# A minibinder against a bacterial OsmC family peroxiredoxin

The target, an OsmC family peroxiredoxin from bacteria, has this sequence: MRAVLELLDGAMRLAGRNERGQLTYFDADPSVGGNDTAARPLEVFLQAMMACTAMDVLSIVRKKRKTVTAFRLTADAERASEHPRVFRRIHLRYELTSPDATEQDLQRAIELSQSTYCSASIMVRRSGCEITWEAHLLRPTASDSPVASGDVHGR

The starting design is a 91-residue helical minibinder: NHILDLPNMSLDEATDFLVKNGVTESELLEIFRASEGFSIEQLELVKDAFVEALFQTQHKPDSKDRAELLRLFDRAIDYFNRELVRRGAYQ

Co-folded model of the target and the binder:
Amino acid sequence: MRAVLELLDGAMRLAGRNERGQLTYFDADPSVGGNDTAARPLEVFLQAMMACTAMDVLSIVRKKRKTVTAFRLTADAERASEHPRVFRRIHLRYELTSPDATEQDLQRAIELSQSTYCSASIMVRRSGCEITWEAHLLRPTASDSPVASGDVHGR
Amino acid sequence: NHILDLPNMSLDEATDFLVKNGVTESELLEIFRASEGFSIEQLELVKDAFVEALFQTQHKPDSKDRAELLRLFDRAIDYFNRELVRRGAYQ
Repeated sequence: MRAVLELLDGAMRLAGRNERGQLTYFDADPSVGGNDTAARPLEVFLQAMMACTAMDVLSIVRKKRKTVTAFRLTADAERASEHPRVFRRIHLRYELTSPDATEQDLQRAIELSQSTYCSASIMVRRSGCEITWEAHLLRPTASDSPVASGDVHGR
Repeated sequence: NHILDLPNMSLDEATDFLVKNGVTESELLEIFRASEGFSIEQLELVKDAFVEALFQTQHKPDSKDRAELLRLFDRAIDYFNRELVRRGAYQ
């Protein structure tokens, strides 16, 4: 794996580029010479960890042939008060909307991700950070589900 | 120690069996025939074991053997999901 990072302006705006040419943008707070034009490095780091575990969960649920109507992951992170200001606690709230997945499907998918497959979460935990999580299964409403065009006209 | 024992294992045992031993096409056909006698709970257990074995096997280094196992595991998941739908497990 290889990445290149380049300065884009006279301040702190950076673009990272992977081997496929895909870009990720970073900036800094104005108090430290940035212009707040993109997420900060630790914000992207947290979001990268979230994306890693989200993709595990989505993959496992879909491999069970369950339908994903919506997915949301929220993280609340606490950082150390002193330098280095590392993540000390991260709480993950997984919300899956599905007409046919079960609570156990979601909980098992999260367990597999967090225990074994999410490299980012495992690296963060090995640093001494506590990671906790909760799982919420939601059912689609009528507006969330595909509706045949006849349902609008053919009541 | 046989593929027909899967519905009587725990999920972890069935997953470990599939990851350790793999599966052949003839073994799949054998368990597909036997699945007529499985309960809905046994069908769900066997499907979930193939899903978890597929997910674990995806994280292994690429090889022809890996690609063939992924194909066979995916075929099993499709079969058992169709059986579960046919029996009304998802109504």

The binder's helix 4 lies across a target surface that includes I60, K63, K64, R108, L112 and Y117. Its helix 5 meets the target loop at R65, where binder residues D74 and D78 form salt bridges. At the edges, binder D12 pairs with target R108 and binder Y90 rests on target K66.

All structures and binding effects here are model predictions, and experiments might show otherwise. Each design is built on the best one so far, called the reference, and compared with it.

## Helices 4 and 5 on the target surface

The first design makes the substitution N81→H in helix 5, where the asparagine packs against target R65. The modelled interaction gets much stronger, and this becomes the reference. Histidine keeps that contact, while binder F55 and Q58 gain packing and a hydrogen bond, respectively, with target K63. The flat ring may seat the binder better against the loop.

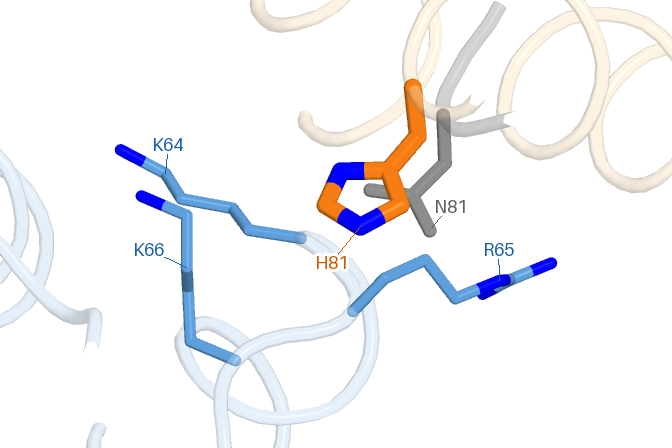
N81→H beside target K64, R65 and K66, with the old side chain gray, the new one orange and target residues blue. Here and below, any dashes link polar atoms that lie close in one sampled model; the discussion ignores those that don't recur across predictions.

E52→D + F55→D alters helix 4. E52 forms a salt bridge with target R108 and packs on R108 and L112; F55 packs on target D56, I60, K63 and Y117. The pair is predicted to weaken binding greatly, leaving no reliable placement for the binder. Shorter reach at 52 or a charge on a largely nonpolar patch at 55 could be responsible.

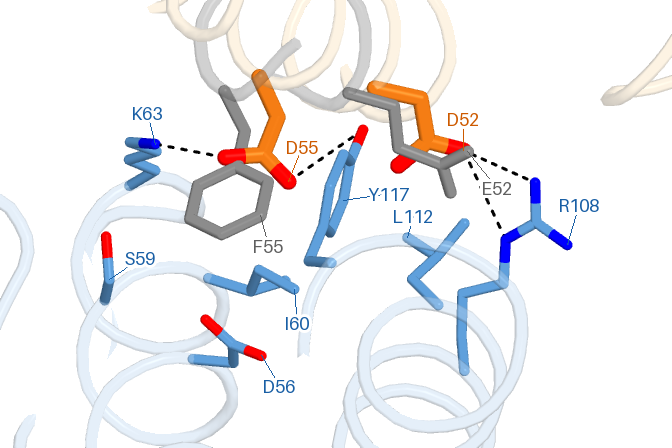
E52→D + F55→D with target D56, I60, K63, R108, L112 and Y117.

H81→W replaces the histidine lying against target R65. This design is far inferior by the score, and its binding geometry is uncertain. The larger double ring may not fit beside the loop.

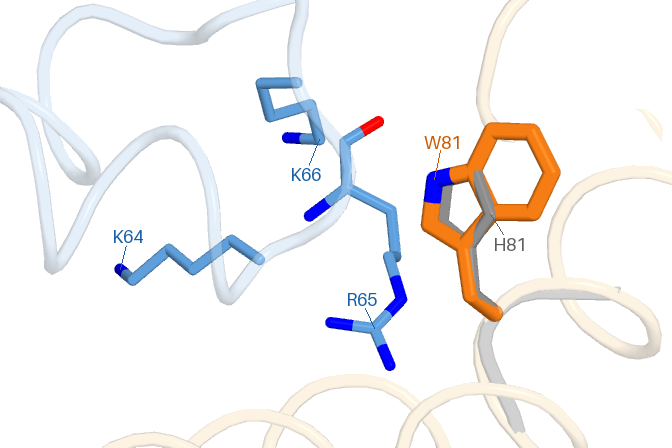
H81→W, laid onto the earlier design's pose, near target K64, R65 and K66.

E52→G + Q58→K changes the partner of target R108 and L112, along with the glutamine hydrogen-bonded to target K63. The modelled interaction gets much weaker, with no dependable pose. Glycine cannot form the salt bridge and tends to loosen helices, while lysine could repel K63, so either may contribute.

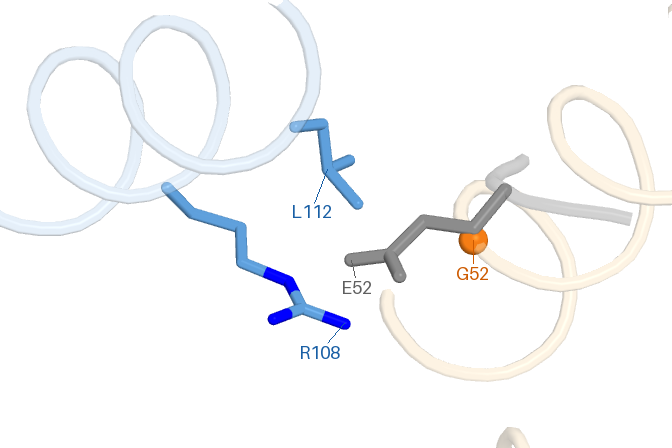
E52→G with target R108 and L112.

F55→R exchanges the ring that covers target I60 and Y117 and also touches D56 and K63. Predicted binding weakens sharply, and the binder cannot be placed with confidence. Although arginine could in principle pair with D56, this patch seems to favor a nonpolar side chain.

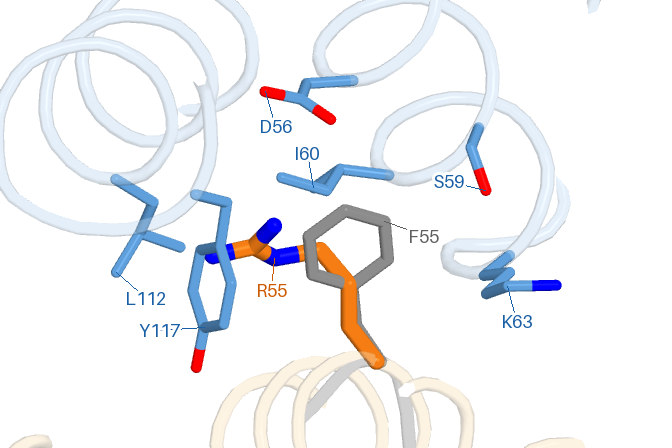
F55→R, laid onto the earlier design's pose, near target D56, I60, K63 and Y117.

## The N-terminus and helix 4

N1→Q lengthens the binder's first residue, which has no steady contact with the target. The modelled interaction is essentially unchanged, so the reference stays. Glutamine makes no lasting contact either, and a loss of packing between binder E52 and target R108 has no evident cost.

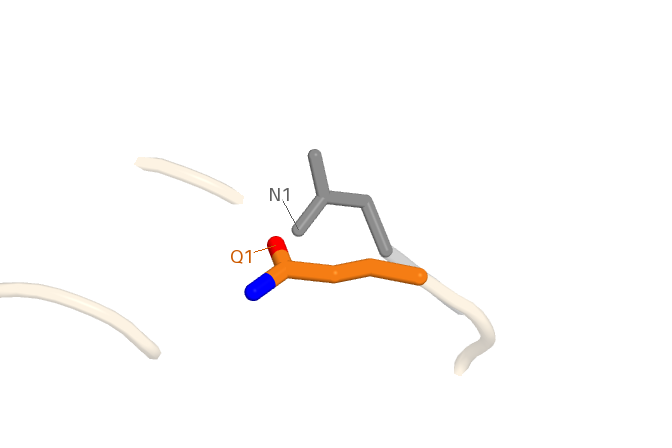
N1→Q, with no target residue close enough to draw.

F55→I puts a branched aliphatic side chain where the ring meets target D56, I60, K63 and Y117. It is predicted to strengthen binding greatly and is carried forward. Isoleucine keeps all of those contacts except D56. Binder H81 gains a hydrogen bond to the target R65 backbone and packing on K66, while binder K47, E52 and Q58 each lose an interaction. The smaller nonpolar group may let the whole binder settle closer to the loop.

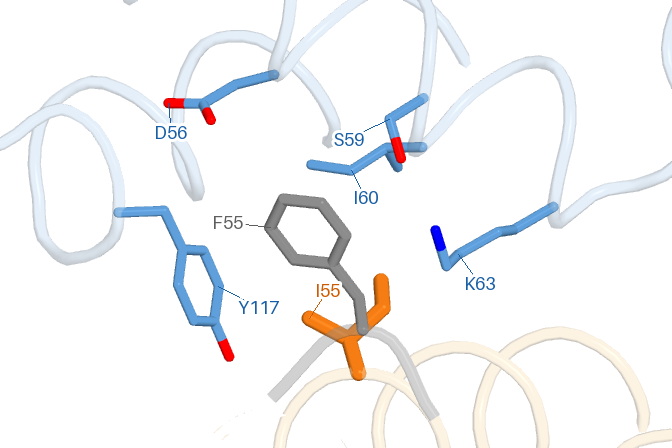
F55→I among target D56, I60, K63 and Y117.

In K47→Y + V51→A, the original lysine hydrogen-bonds to the backbone of target K64 and sits near the like charge of K66; the valine packs on target K63 and K64. The result is far inferior by the score, with no trustworthy pose. A lost hydrogen bond, added bulk or reduced packing might each explain it.

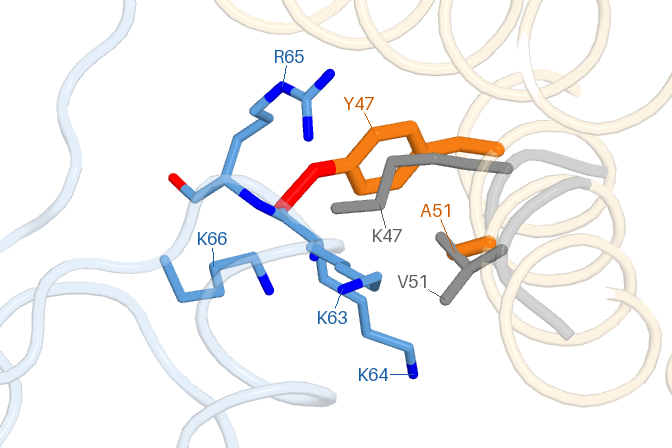
K47→Y + V51→A facing target K63, K64, R65 and K66.

## Helix 3 and the preceding loop

L29→E introduces a charge at a helix 3 position with no consistent target contact. Predicted binding stays about level, and the substitution is not kept. Glutamate also remains off the interface, which probably explains the indifference.

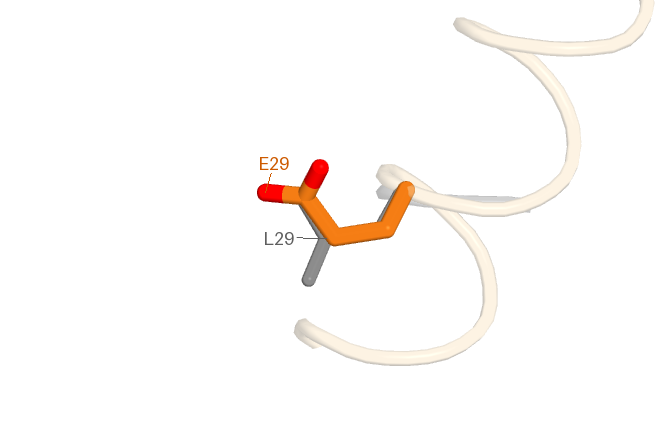
L29→E, with no target residue near enough to show.

T24→S removes a methyl group from a binder loop residue that likewise lacks steady contact. By the score the two designs are comparable, and the reference stands. Serine finds no regular partner on the target either.

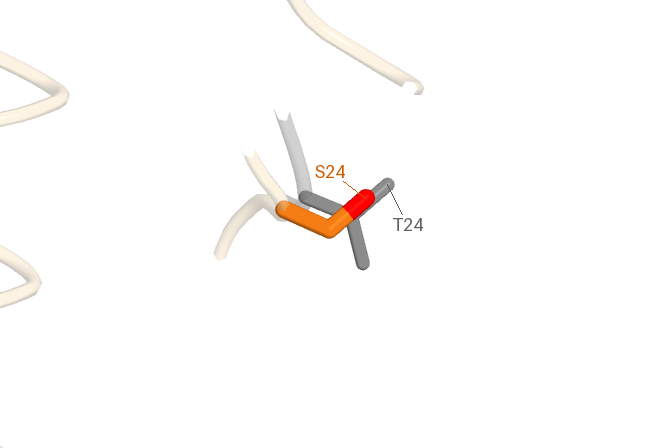
T24→S, with no target residue within drawing range.

## Helix 5 and the C-terminal tail

H81→Q + Y90→L replaces two rings. H81 hydrogen-bonds to the backbone of target R65 and packs on R65 and K66, while Y90 packs on target K66 and D100. The modelled interaction gets much weaker. Glutamine retains only the R65 packing and leucine makes no steady contact. Both losses loosen the hold on the loop, and their shares cannot be separated.

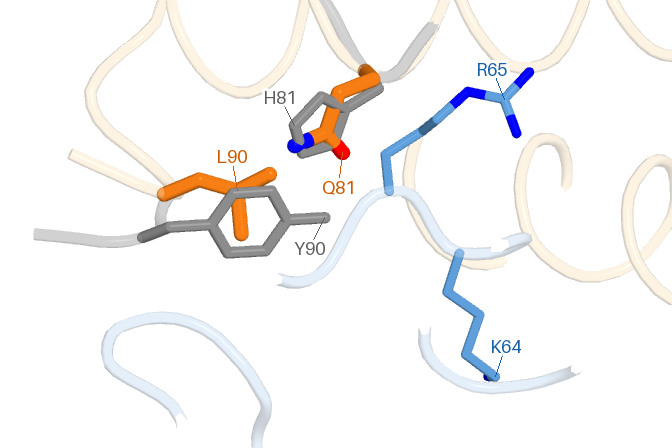
H81→Q + Y90→L near target K64 and R65, with the old binder laid onto the new pose.

I77→Q makes a residue that packs against target R65 polar. This is predicted to weaken binding substantially. Glutamine only grazes target K63 and R65, and binder H81 loses its backbone hydrogen bond, although binder L11 gains packing on target R108. Isoleucine probably supports the hydrocarbon portion of R65, positioning the loop for its other partners.

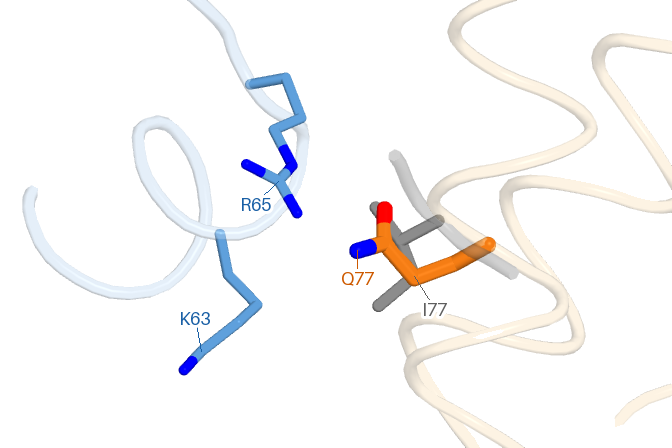
I77→Q beside target K63 and R65.

## The central stretch of helix 4

E52→F + I55→V changes the glutamate that pairs with target R108 and packs on L112, plus the isoleucine on target I60, K63 and Y117. The design is far inferior by the score, and its placement is unreliable. Phenylalanine cannot make the salt bridge and valine may underfill the patch, but neither is tested alone.

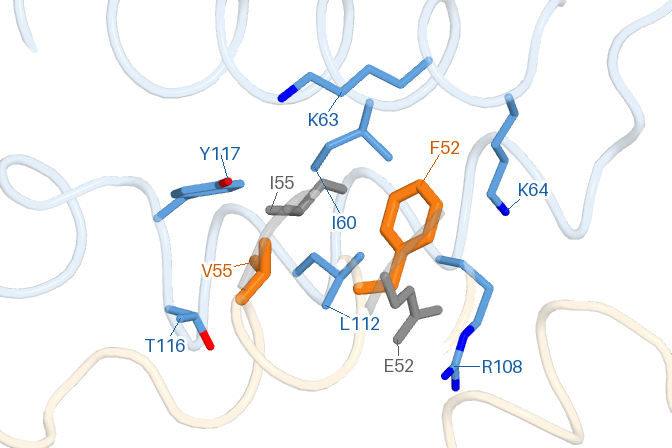
E52→F + I55→V with target I60, K63, R108, L112 and Y117.

Q58→L replaces a glutamine that now only brushes target K63. The modelled interaction hardly changes, and the reference is retained. Leucine's contact is just as marginal, suggesting that this position contributes little in the current pose.

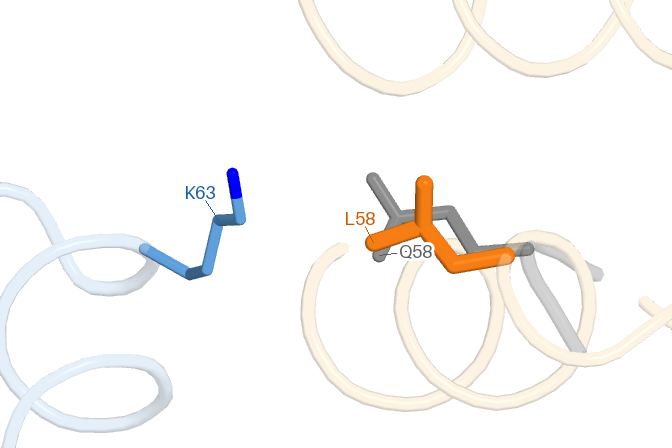
Q58→L next to target K63.

E52→T changes only the partner of target R108 and L112. Predicted binding is much weaker. Threonine scarcely reaches either residue, and regained packing of binder K47 on target K64 does not compensate. Together with the earlier paired substitutions, this suggests that position 52 needs both length and negative charge.

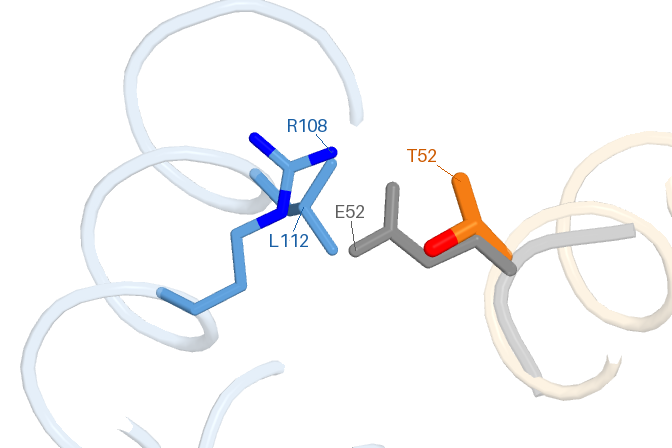
E52→T facing target R108 and L112.

## Around the target's basic residues

D78→N + Y90→E neutralizes an aspartate bridged to target R65 and replaces the tyrosine on target K66 and D100. The modelled interaction gets weaker. Asparagine holds R65 by a hydrogen bond in place of the salt bridge, and glutamate finds no steady partner despite K66's positive charge. Either change could account for the decline.

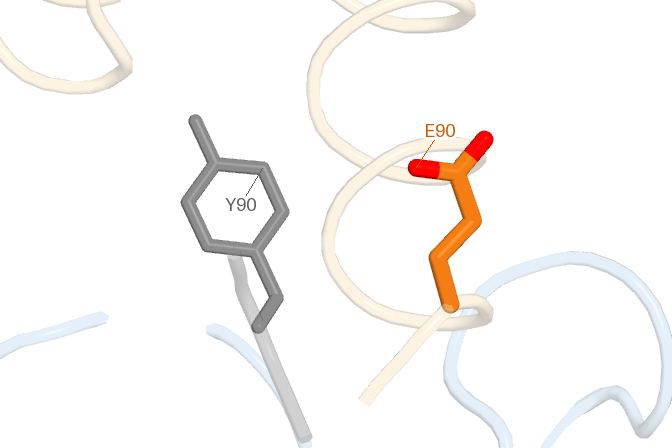
Y90→E, with the old binder laid onto the new pose and no target residue close enough to draw.

L54→Y + Q56→F adds two rings to helix 4, where L54 packs on target K63 and Q56 has only a glancing contact with target Y117. This design is superior by the score and becomes the reference. Y54 keeps the K63 packing, and F56 hydrogen-bonds to Y117 through backbone. Target K63 also gains a salt bridge with binder D74 and packing with I77, and binder K47 packs on target K64 again. A better-enclosed K63 may explain the gain, though neither substitution can be credited alone.

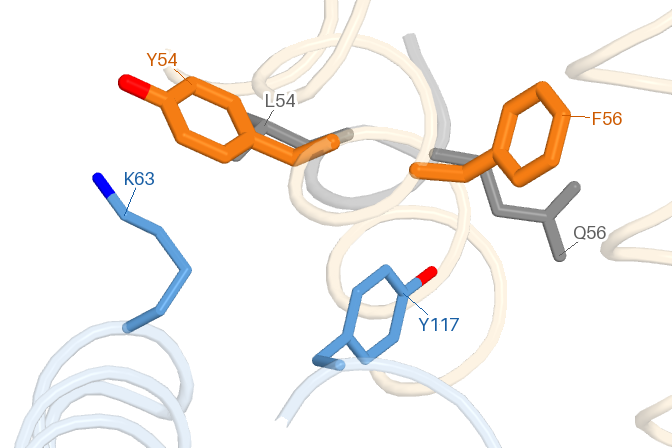
L54→Y + Q56→F with target K63 and Y117.

K47→M + Y54→W replaces the tyrosine on target K63 and the lysine that packs on target K64 and hydrogen-bonds to its backbone. The combination is predicted to weaken binding. Tryptophan still packs on K63, and methionine packs on K64 and R65, but the backbone hydrogen bonds from binder positions 47 and 81 both disappear. Their loss may outweigh removing a like charge near target K66.

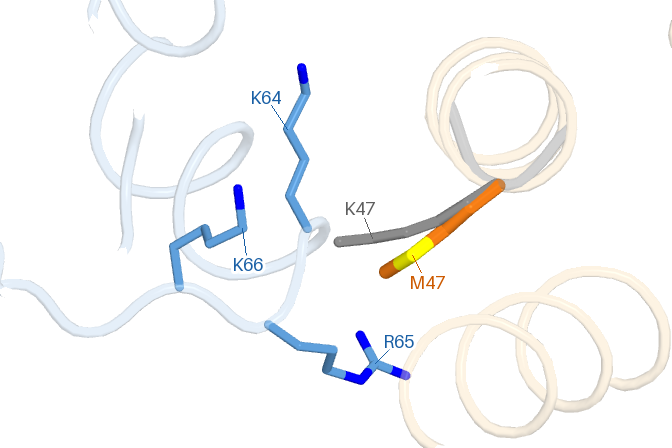
K47→M beside target K64, R65 and K66.

## What the target favors

The best design carries L54→Y + F55→I + Q56→F + N81→H. It is far superior to the start by the score, and its interface is predicted with confidence.

Its sequence is: NHILDLPNMSLDEATDFLVKNGVTESELLEIFRASEGFSIEQLELVKDAFVEAYIFTQHKPDSKDRAELLRLFDRAIDYFHRELVRRGAYQ

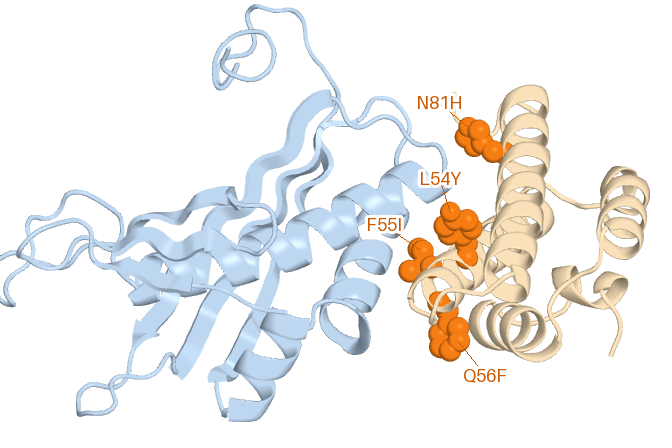
The whole final complex, with the target pale blue, the binder pale orange and side chains that differ from the start as orange spheres.

On binder helix 4, the predictions favor a nonpolar residue at 55, preferably isoleucine, against target I60 and Y117, and glutamate at 52 to reach target R108. Tyrosine at 54 and phenylalanine at 56 are favored as a pair. K47 and V51 appear worth keeping against target K63 and K64, although both are changed only in combinations.

On helix 5, the predictions favor surrounding target R65 with complementary groups: nonpolar I77 for packing, acidic D74 and D78 for its charge, and H81 for its backbone. Support for D78, and for Y90 on target K66, comes from paired substitutions, while D74 is never varied.

The changes to avoid, according to the predictions, are charge at binder position 55, a short or uncharged residue at 52, polar glutamine at 77 and bulky tryptophan at 81. The substitutions tried at 1, 24 and 29, and leucine at 58, make little predicted difference.